# Side-chain replacements in a nanobody against an M41 peptidase domain

Target, a peptidase M41 domain-containing protein from Alphaproteobacteria: MRMKIKLEAAYHEAGHIVAAKRSIFHDVVGGVDLEAYGAGGTHISLSKTKLRNAGKIQSPSSQHDKDVAKDLAVVLTAGFAAEQIAAQKNLALTPNRQCADPDYDFLDDVLQNAGLSRKTDRAELAAHTLLTQEWEKVERIAALAFEKGGLSSAQLDELINEILL

Starting nanobody: EVQLVESGGGLVQPGGSLRLSCAASGFTFSKYSMAWFRQAPGKEREFVAESPSARFIYYGASVVGRFTMSRDDSKNTVYLQMNSLRAEDTAVYYCAAKSRKTGDTDFDYWGQGTLVTVSS

Predicted complex (target, then binder):
């Protein structure tokens, strides 16, 4: 069954994008697929360049480094955080926690493997704070992605260069 | 019984594209990190891409910008979209899986491989 494109999905992915671009260690790869809501509509990767700038070397264990894991936790919780903020501003929107379950399931493993317990609440608060401060940028990304029914990698890169520097 | 079955390999011209698939069974797919590796004749196996989850993807330096990995947890399937193919991409491509809860351990499960040949 083909899923209808939802505005909530656009905010969800925009939240991940802004958080990843502000991230010390992570970045966005590719474009935005709004039909993949709940299934990874935006891809996130560990950035070799950002790791090097922070004095770290990318290795098979990098994703379990405590600093990297804490940073990823903010990025992974940012999708649902964006939906929550959007719904506070537009009561026609309904956040869908189930579409964030894959991100939270992965987060649980990331935190456990890094020896970090009970960091989800702090990550959620950090994501909400960041996105509230950056909301104009989240809104612009979500609006364009929704208007176009997604964004190619080139379209996303162009927009990011314009608004996130 | 764990099975990983690759498909989609074949002969393609330089600059062309191929899409590989790997069908997985015998484990809870959403709990596993999935990966693509490749091995050219006479060379060591090379990391291509890893997807610990549907959203989080690593890429090897040699394929960044040209290859896109994705996964569909509802179909227990991973994909590798290979664009701008070059002769040096010729290899047997392997799908691999490991539990996310094992930390830094090697990949536990491997498919039989699918051959990709990039040749005029």
């Amino acid at each position: 069954m083909r899923m209808k494109i939802k505005l909530e999905a656009a905010y969800h992915e925009a939240g991940h994008i802004v958080a990843a671009k502000r991230s010390i260690f992570h970045d966005v790869v590719g474009g935005v697929d709004l039909e993949a809501y709940g299934a990874g509509g935006t891809h996130i990767s560990l950035s070799k360049t950002k790791l090097r700038n922070a004095g770290k070397i990318q290795s098979p264990s990098s994703q379990h480094d405590k600093d990297v894991a804490k940073d990823l936790a903010v990025v992974l919780t940012a999708g649902f955080a964006a939906e929550q903020i959007a719904a506070q501003k537009n009561l026609a929107l309904t956040p869908n926690r189930q579409c964030a379950d894959p991100d939270y399931d992965f987060l649980d493993d990331v935190l456990q493997n890094a020896g970090l317990s009970r960091k989800t609440d702090r990550a959620e608060l950090a994501a909400h704070t960041l996105l509230t401060q950056e909301w104009e940028k989240v809104e612009r990304i979500a609006a364009l992605a929704f208007e176009k029914g997604g964004l190619s990698s080139a379209q996303l890169d162009e927009l990011i260069n314009e608004i996130l520097l | 019984e764990v099975q990983l079955v690759e498909s989609g390999g074949g002969l393609v011209q330089p600059g062309g594209s191929l899409r590989l698939s790997c069908a997985a069974s015998g484990f809870t797919f959403s709990k596993y990190s999935m990966a693509w590796f490749r091995q050219a004749p006479g060379k060591e196996r090379e990391f291509v891409a890893e997807s610990p989850s549907a959203r989080f993807i690593y890429y090897g330096a040699s394929v960044v910008g040209r290859f896109t990995m994705s996964r569909d947890d509802s179909k227990n399937t991973v994909y590798l979209q290979m664009n701008s193919l070059r002769a040096e991409d010729t290899a047997v491509y392997y799908c691999a899986a490991k539990s996310r809860k094992t930390g830094d351990t090697d990949f536990d499960y491997w498919g039989q491989g699918t051959l990709v040949t990039v040749s005029s």

The site spans a target strand around Ile44, neighbouring loops, and helices bearing His12, Glu13, His16, Asp103, Phe106 and Asp109. The nanobody meets it through CDR2 and CDR3. Numbering is sequential along each chain, with no antibody scheme applied.

All structures and binding outcomes here come from computation, not experiment. Each design makes replacements in the running best, initially the starting nanobody, and is compared with it.

## Design 1: Arg100→His

With Arg100→His in CDR3, the modelled interface deteriorates sharply. Arginine lies against target Phe106, forms a salt bridge with Asp109 and hydrogen-bonds through its backbone to Asn113. Histidine retains only Asp109, now with a hydrogen bond, probably because it is shorter and mostly uncharged.

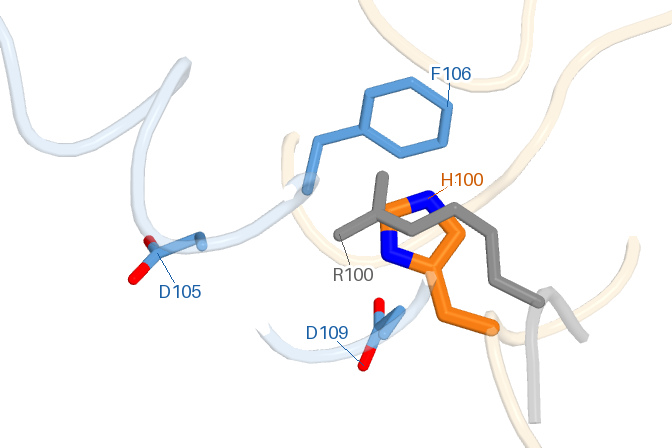
Arg100→His near target Phe106 and Asp109, with the old side chain gray, the new one orange and target residues blue. Only one of the repeated predictions is pictured each time, with dashes for its possible hydrogen bonds; the text follows the consensus of the predictions, so the two can differ.

## Design 2: Phe56→Gly

Phe56→Gly in CDR2 makes the modelled interface deteriorate severely. The ring occupies a largely hydrophobic pocket formed by target His26, Ile44, Ser45, Leu46, Leu72 and Phe106. With glycine, no reliable pose emerges; an emptied pocket and a more flexible backbone may both contribute.

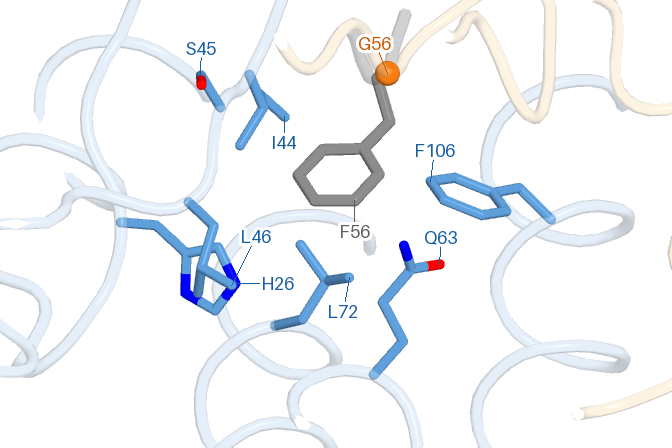
Phe56→Gly among target His26, Ile44, Leu46, Leu72 and Phe106.

## Design 3: Phe56→Asn

Phe56→Asn leaves the modelled interface about level. Asparagine keeps only target Phe106, but binder Glu50 gains a hydrogen bond to target Gln63, and binder Tyr58 meets target Ser45. These gains may compensate, and the ring itself appears dispensable.

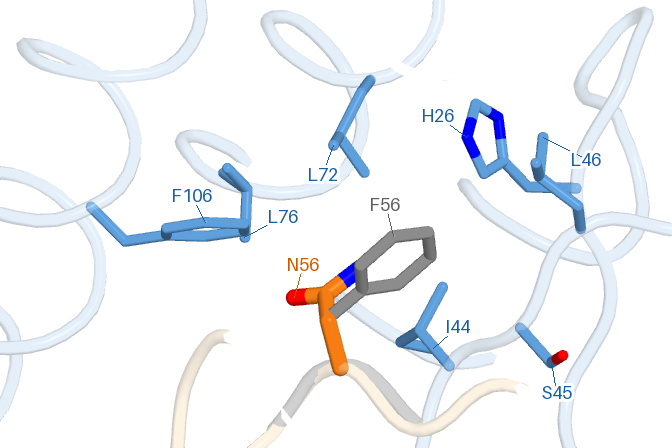
Phe56→Asn with target Ile44, Leu46, Leu72 and Phe106.

## Design 4: Ile57→Trp

After Ile57→Trp in CDR2, the modelled interface deteriorates greatly. Both residues touch target His43 and make backbone hydrogen bonds to Ile44 and Ser45, and binder Lys31 even gains a salt bridge with target Asp105. The contacts do not explain the loss, though the bulky indole may fit poorly beside the strand.

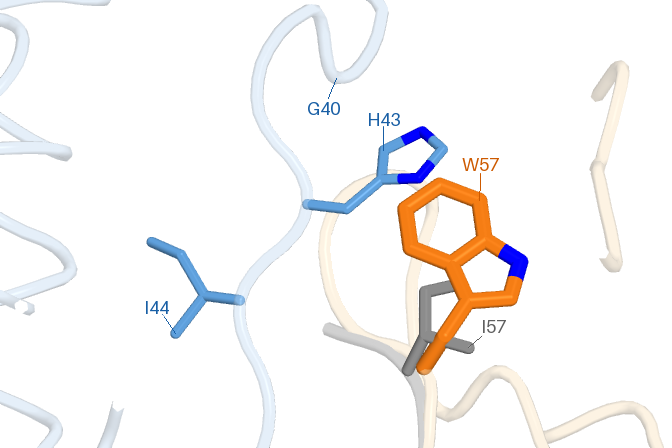
Ile57→Trp beside target Gly40, His43 and Ile44.

## Design 5: Pro52→Glu

The modelled interface holds steady with Pro52→Glu in CDR2. Glutamate rests against target Phe106 as proline does, while binder Arg55 loses its hydrogen bond to target His12. The contact with Phe106 seems not to require proline.

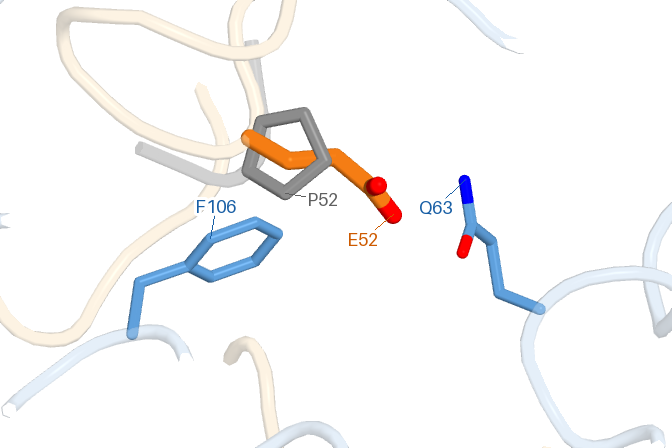
Pro52→Glu near target Gln63 and Phe106.

## Design 6: Ala54→Val

With Ala54→Val in CDR2, the modelled interface improves. Alanine only grazes target Ala39, Gly40 and His43, whereas valine settles against Ala39 and Gly40, although binder Arg55 loses touch with Gly40. Valine's extra methyl groups plausibly fill space beside these small loop residues. This design becomes the running best.

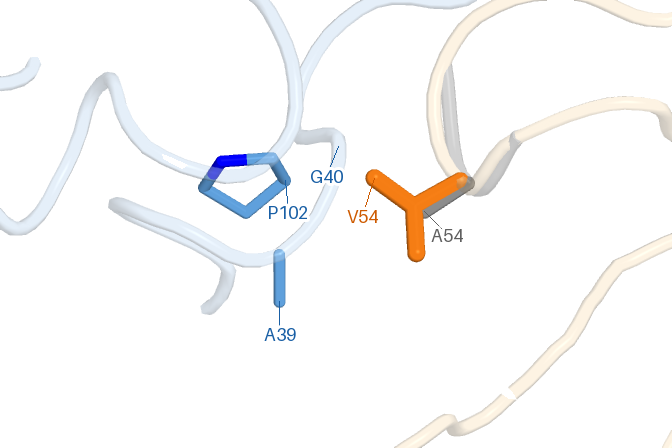
Ala54→Val beside target Ala39, Gly40 and Pro102.

## Design 7: Phe56→Trp + Tyr59→Glu

The modelled interface deteriorates with Phe56→Trp + Tyr59→Glu, both in CDR2. Tryptophan reaches target Val75 and Leu76 but gives up His26, Ser45 and Leu46, and binder Arg55 loses its packing against target Ile44 and Asp103. Position 59 trades a faint contact with target Val29 for another with Gln58. The larger ring may disturb Arg55, but neither replacement is tested alone.

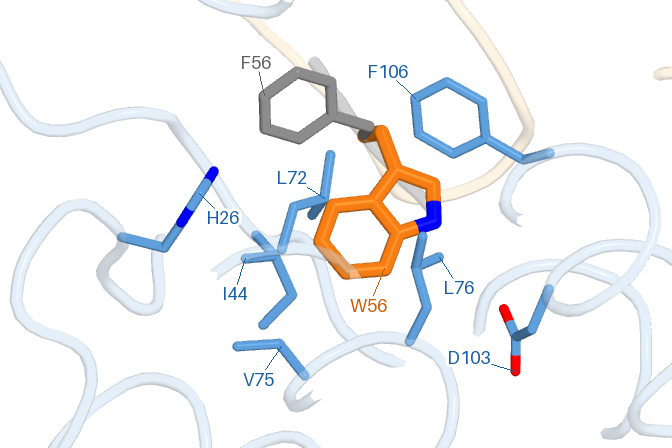
Phe56→Trp among target Ile44, Leu72, Val75, Leu76 and Phe106.

## Design 8: Ile57→Met

Ile57→Met brings no appreciable change in the modelled interface. The contact with target His43 and the backbone bonds to Ile44 and Ser45 persist. A slim, flexible side chain apparently fits where tryptophan does not. The running best retains isoleucine.

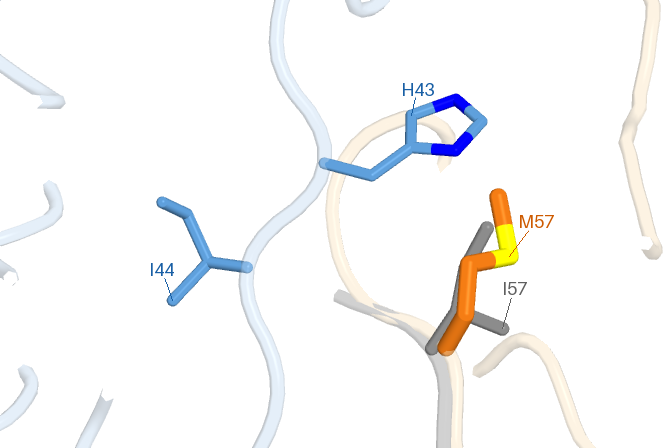
Ile57→Met beside target His43 and Ile44.

## Design 9: Phe56→Met + Gly103→Tyr

Together, Phe56→Met + Gly103→Tyr leave the modelled interface much as it is. Methionine keeps target Ile44, Ser45, Leu72 and Phe106 but loses His26 and Leu46. In CDR3, glycine's backbone hydrogen bond to target His64 gives way to tyrosine touching Asn113 and bonding to its backbone. Both replacements may be neutral, or their effects may cancel.

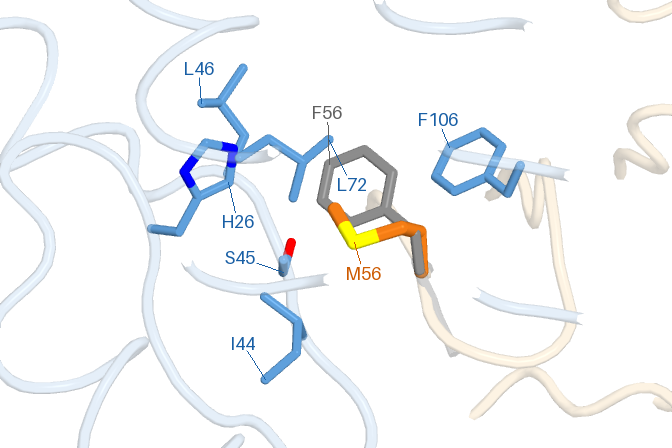
Phe56→Met among target Ile44, Ser45, Leu72 and Phe106.

## Design 10: Asp108→Pro

With Asp108→Pro in CDR3, the modelled interface is essentially unchanged. Neither residue makes lasting contact with the target. Binder Lys101 gains packing against target Asp109, and binder Thr105 against target Pro60, without evident benefit.

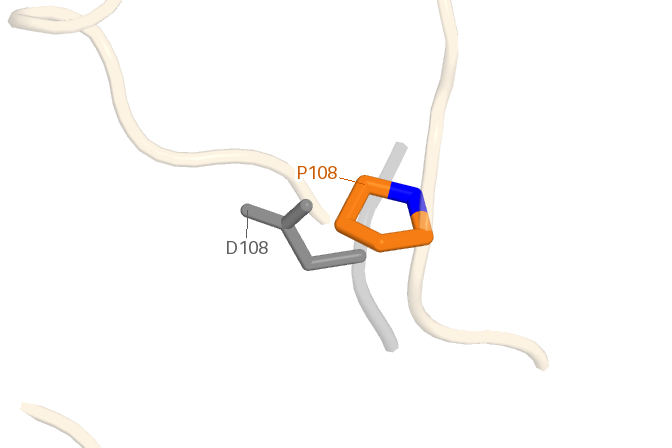
Asp108→Pro, with no target residue near enough to draw.

## Design 11: Val54→Ala + Arg100→Leu

Under Val54→Ala + Arg100→Leu, the modelled interface deteriorates. The pose shifts, and alanine touches target Gly38 and bonds to the Gly40 backbone in place of valine's packing. Leucine touches target Asp105 and Asp109 but cannot form a salt bridge, and it loses Phe106 and Asn113. Earlier designs suggest that either replacement could be costly.

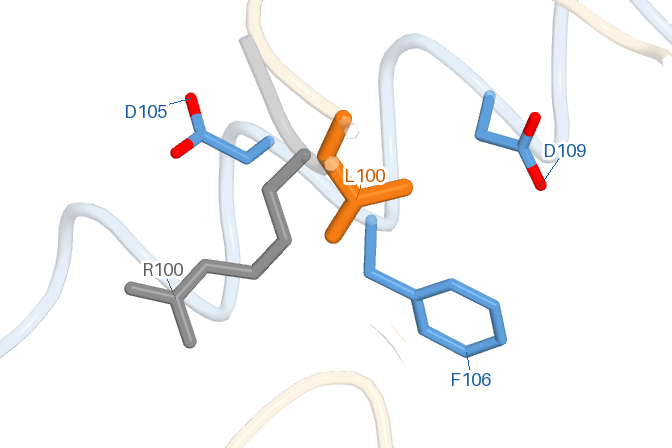
Arg100→Leu near target Asp105, Phe106 and Asp109, with the old binder laid onto the new pose.

## Design 12: Arg55→Tyr + Gly103→Glu

Arg55→Tyr + Gly103→Glu causes the modelled interface to deteriorate drastically. In the running best, CDR2's Arg55 forms salt bridges with target Glu13 and Asp103, and hydrogen-bonds to His12, His16 and the backbones of Thr42 and Ile44. The new design has no trustworthy pose. Losing this network is a likely cause, although the added glutamate may contribute.

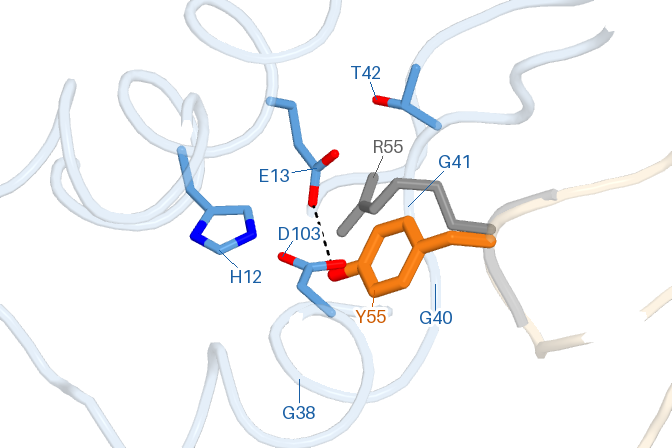
Arg55→Tyr near target His12, Glu13, Thr42 and Asp103.

## Design 13: Ile57→Met + Gly103→Lys

The modelled interface improves with Ile57→Met + Gly103→Lys. Methionine preserves isoleucine's contacts. Lysine replaces glycine's backbone bond to target His64 with packing against His64 and Asn113, and binder Thr105 meets target Pro60. Since methionine alone is neutral in design 8, the long lysine side chain probably supplies the gain. Both replacements enter the running best.

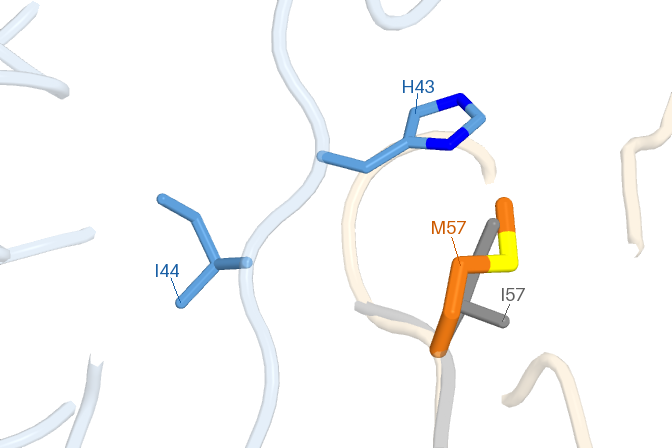
Ile57→Met next to target His43 and Ile44.

## Design 14: Arg55→Glu

With Arg55→Glu, the modelled interface deteriorates steeply. Glutamate keeps hydrogen bonds to target His16 and the Ile44 backbone, but puts negative charge near Glu13 and Asp103. Turning salt bridges into repulsion is the likely explanation.

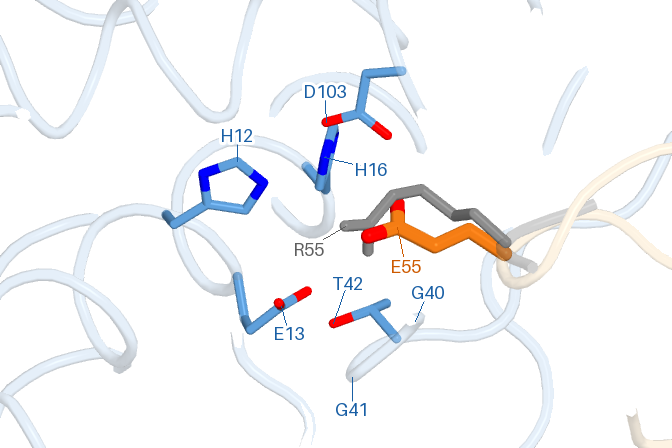
Arg55→Glu among target His12, Glu13, His16 and Asp103.

## Design 15: Arg55→His + Lys103→Val

For Arg55→His + Lys103→Val, the modelled interface deteriorates. Histidine hydrogen-bonds to target Asp103 and the Thr42 and Ile44 backbones, but loses the salt bridges and the bonds to His12 and His16. Valine still touches target His64 and Asn113. The contacts point toward position 55, though the replacements are not separated.

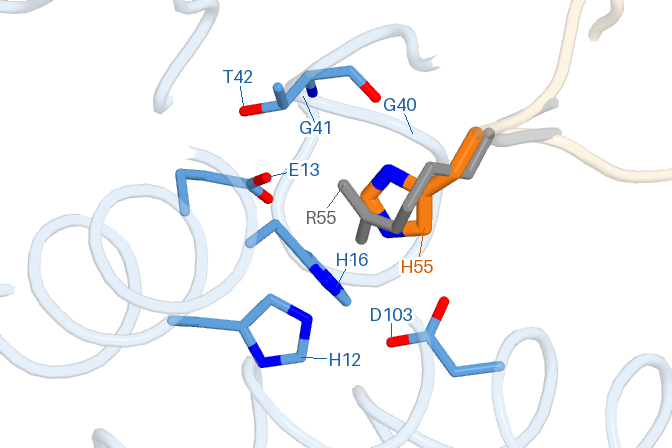
Arg55→His among target Glu13, His16, Thr42 and Asp103.

## Design 16: Ser53→Pro

When CDR2 takes Ser53→Pro, the modelled interface deteriorates. Serine's contact with target Phe106 disappears and the pose shifts, bringing binder framework residues Glu44, Glu46 and Phe47 to target Pro60. Binder Val54 loses target Gly40, and Arg55 loses its bonds to target Glu13 and His16. Proline's restricted backbone may distort the loop.

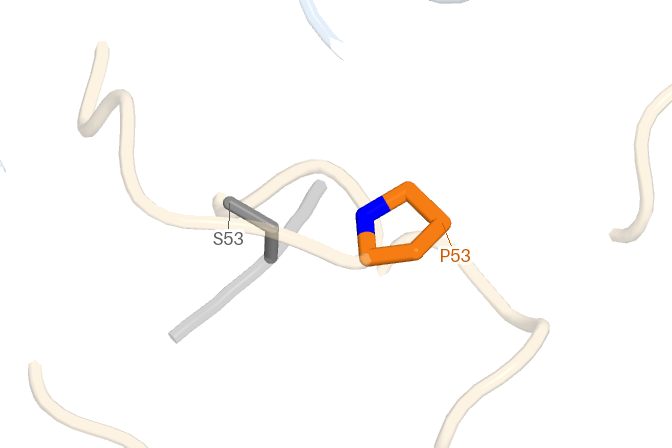
Ser53→Pro, with the old binder laid onto the new pose and no target residue near enough to draw.

## Design 17: Lys101→Gly

Lys101→Gly in CDR3 makes little difference to the modelled interface. Lysine's salt bridge with target Asp109 is lost, and glycine only brushes Asp109 and Asn113. The bridge may be redundant because binder Arg100 pairs with the same aspartate.

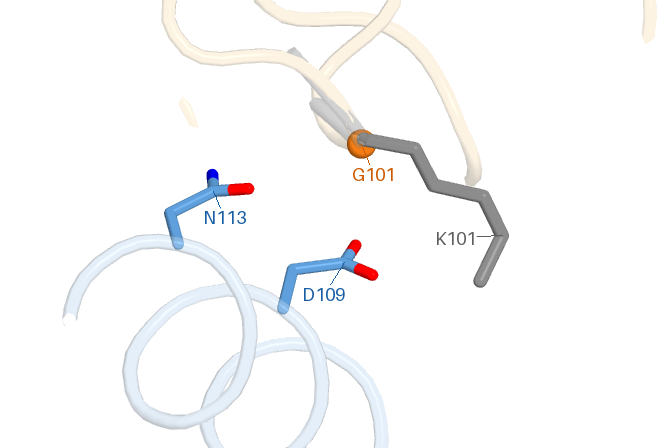
Lys101→Gly near target Asp109 and Asn113.

## Design 18: Tyr58→Leu

With Tyr58→Leu in CDR2, the modelled interface improves. In the running best, tyrosine merely skims target Ser45 and Gln58, whereas leucine nestles against Leu46. The compact aliphatic side chain plausibly fits this hydrophobic neighbour better, and it is carried forward.

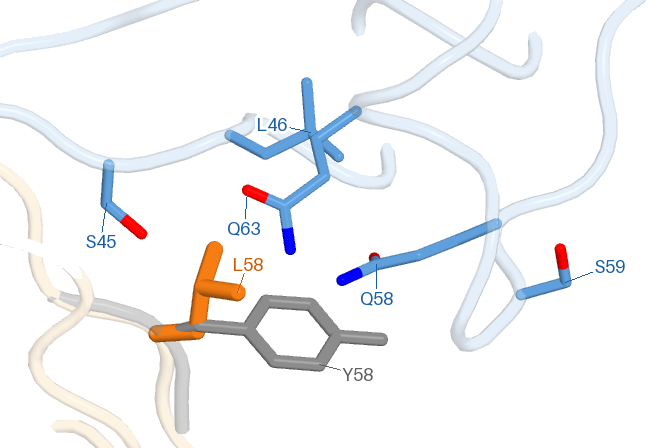
Tyr58→Leu near target Ser45, Leu46 and Gln58.

## What this target wants from a binder

Design 18 is the best overall, carrying Ala54→Val + Ile57→Met + Tyr58→Leu + Gly103→Lys. Its interface is confidently predicted and greatly improved over the start.

Final nanobody: EVQLVESGGGLVQPGGSLRLSCAASGFTFSKYSMAWFRQAPGKEREFVAESPSVRFMLYGASVVGRFTMSRDDSKNTVYLQMNSLRAEDTAVYYCAAKSRKTKDTDFDYWGQGTLVTVSS

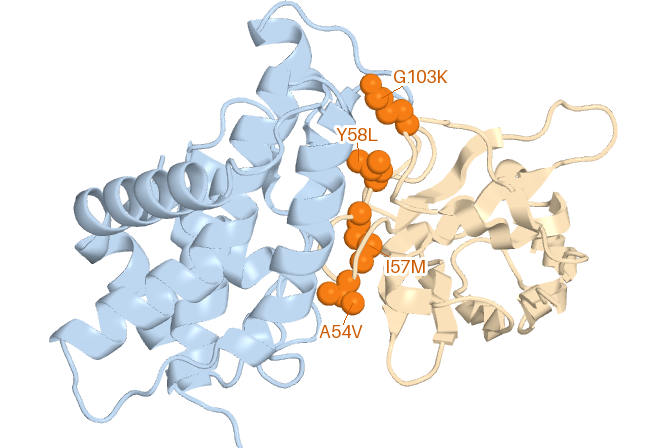
The final complex, with the target pale blue, the binder pale orange and side chains that differ from the start as orange spheres.

The predictions favor long, positively charged side chains at binder positions 55 and 100. Arg55 serves target Glu13, Asp103 and the nearby histidines, while Arg100 serves target Asp109 and Phe106. Every design that replaces either arginine fares worse, whereas binder Lys101 appears expendable.

Around Arg55, CDR2 bonds to the target strand through its backbone. The models prefer moderately sized hydrophobic side chains here: valine at 54 against target Ala39 and Gly40, isoleucine or methionine at 57 beside His43, and leucine at 58 against Leu46. Phenylalanine suits the pocket at binder position 56, although asparagine is tolerated, as is methionine in a paired replacement. In CDR3, lysine at 103 appears useful against target His64 and Asn113.

The predictions argue against negative charge at binder position 55, histidine at 100, glycine at 56, tryptophan at 57 and proline at 53. Tryptophan at 56 is also suspect, though it is tested only alongside another replacement.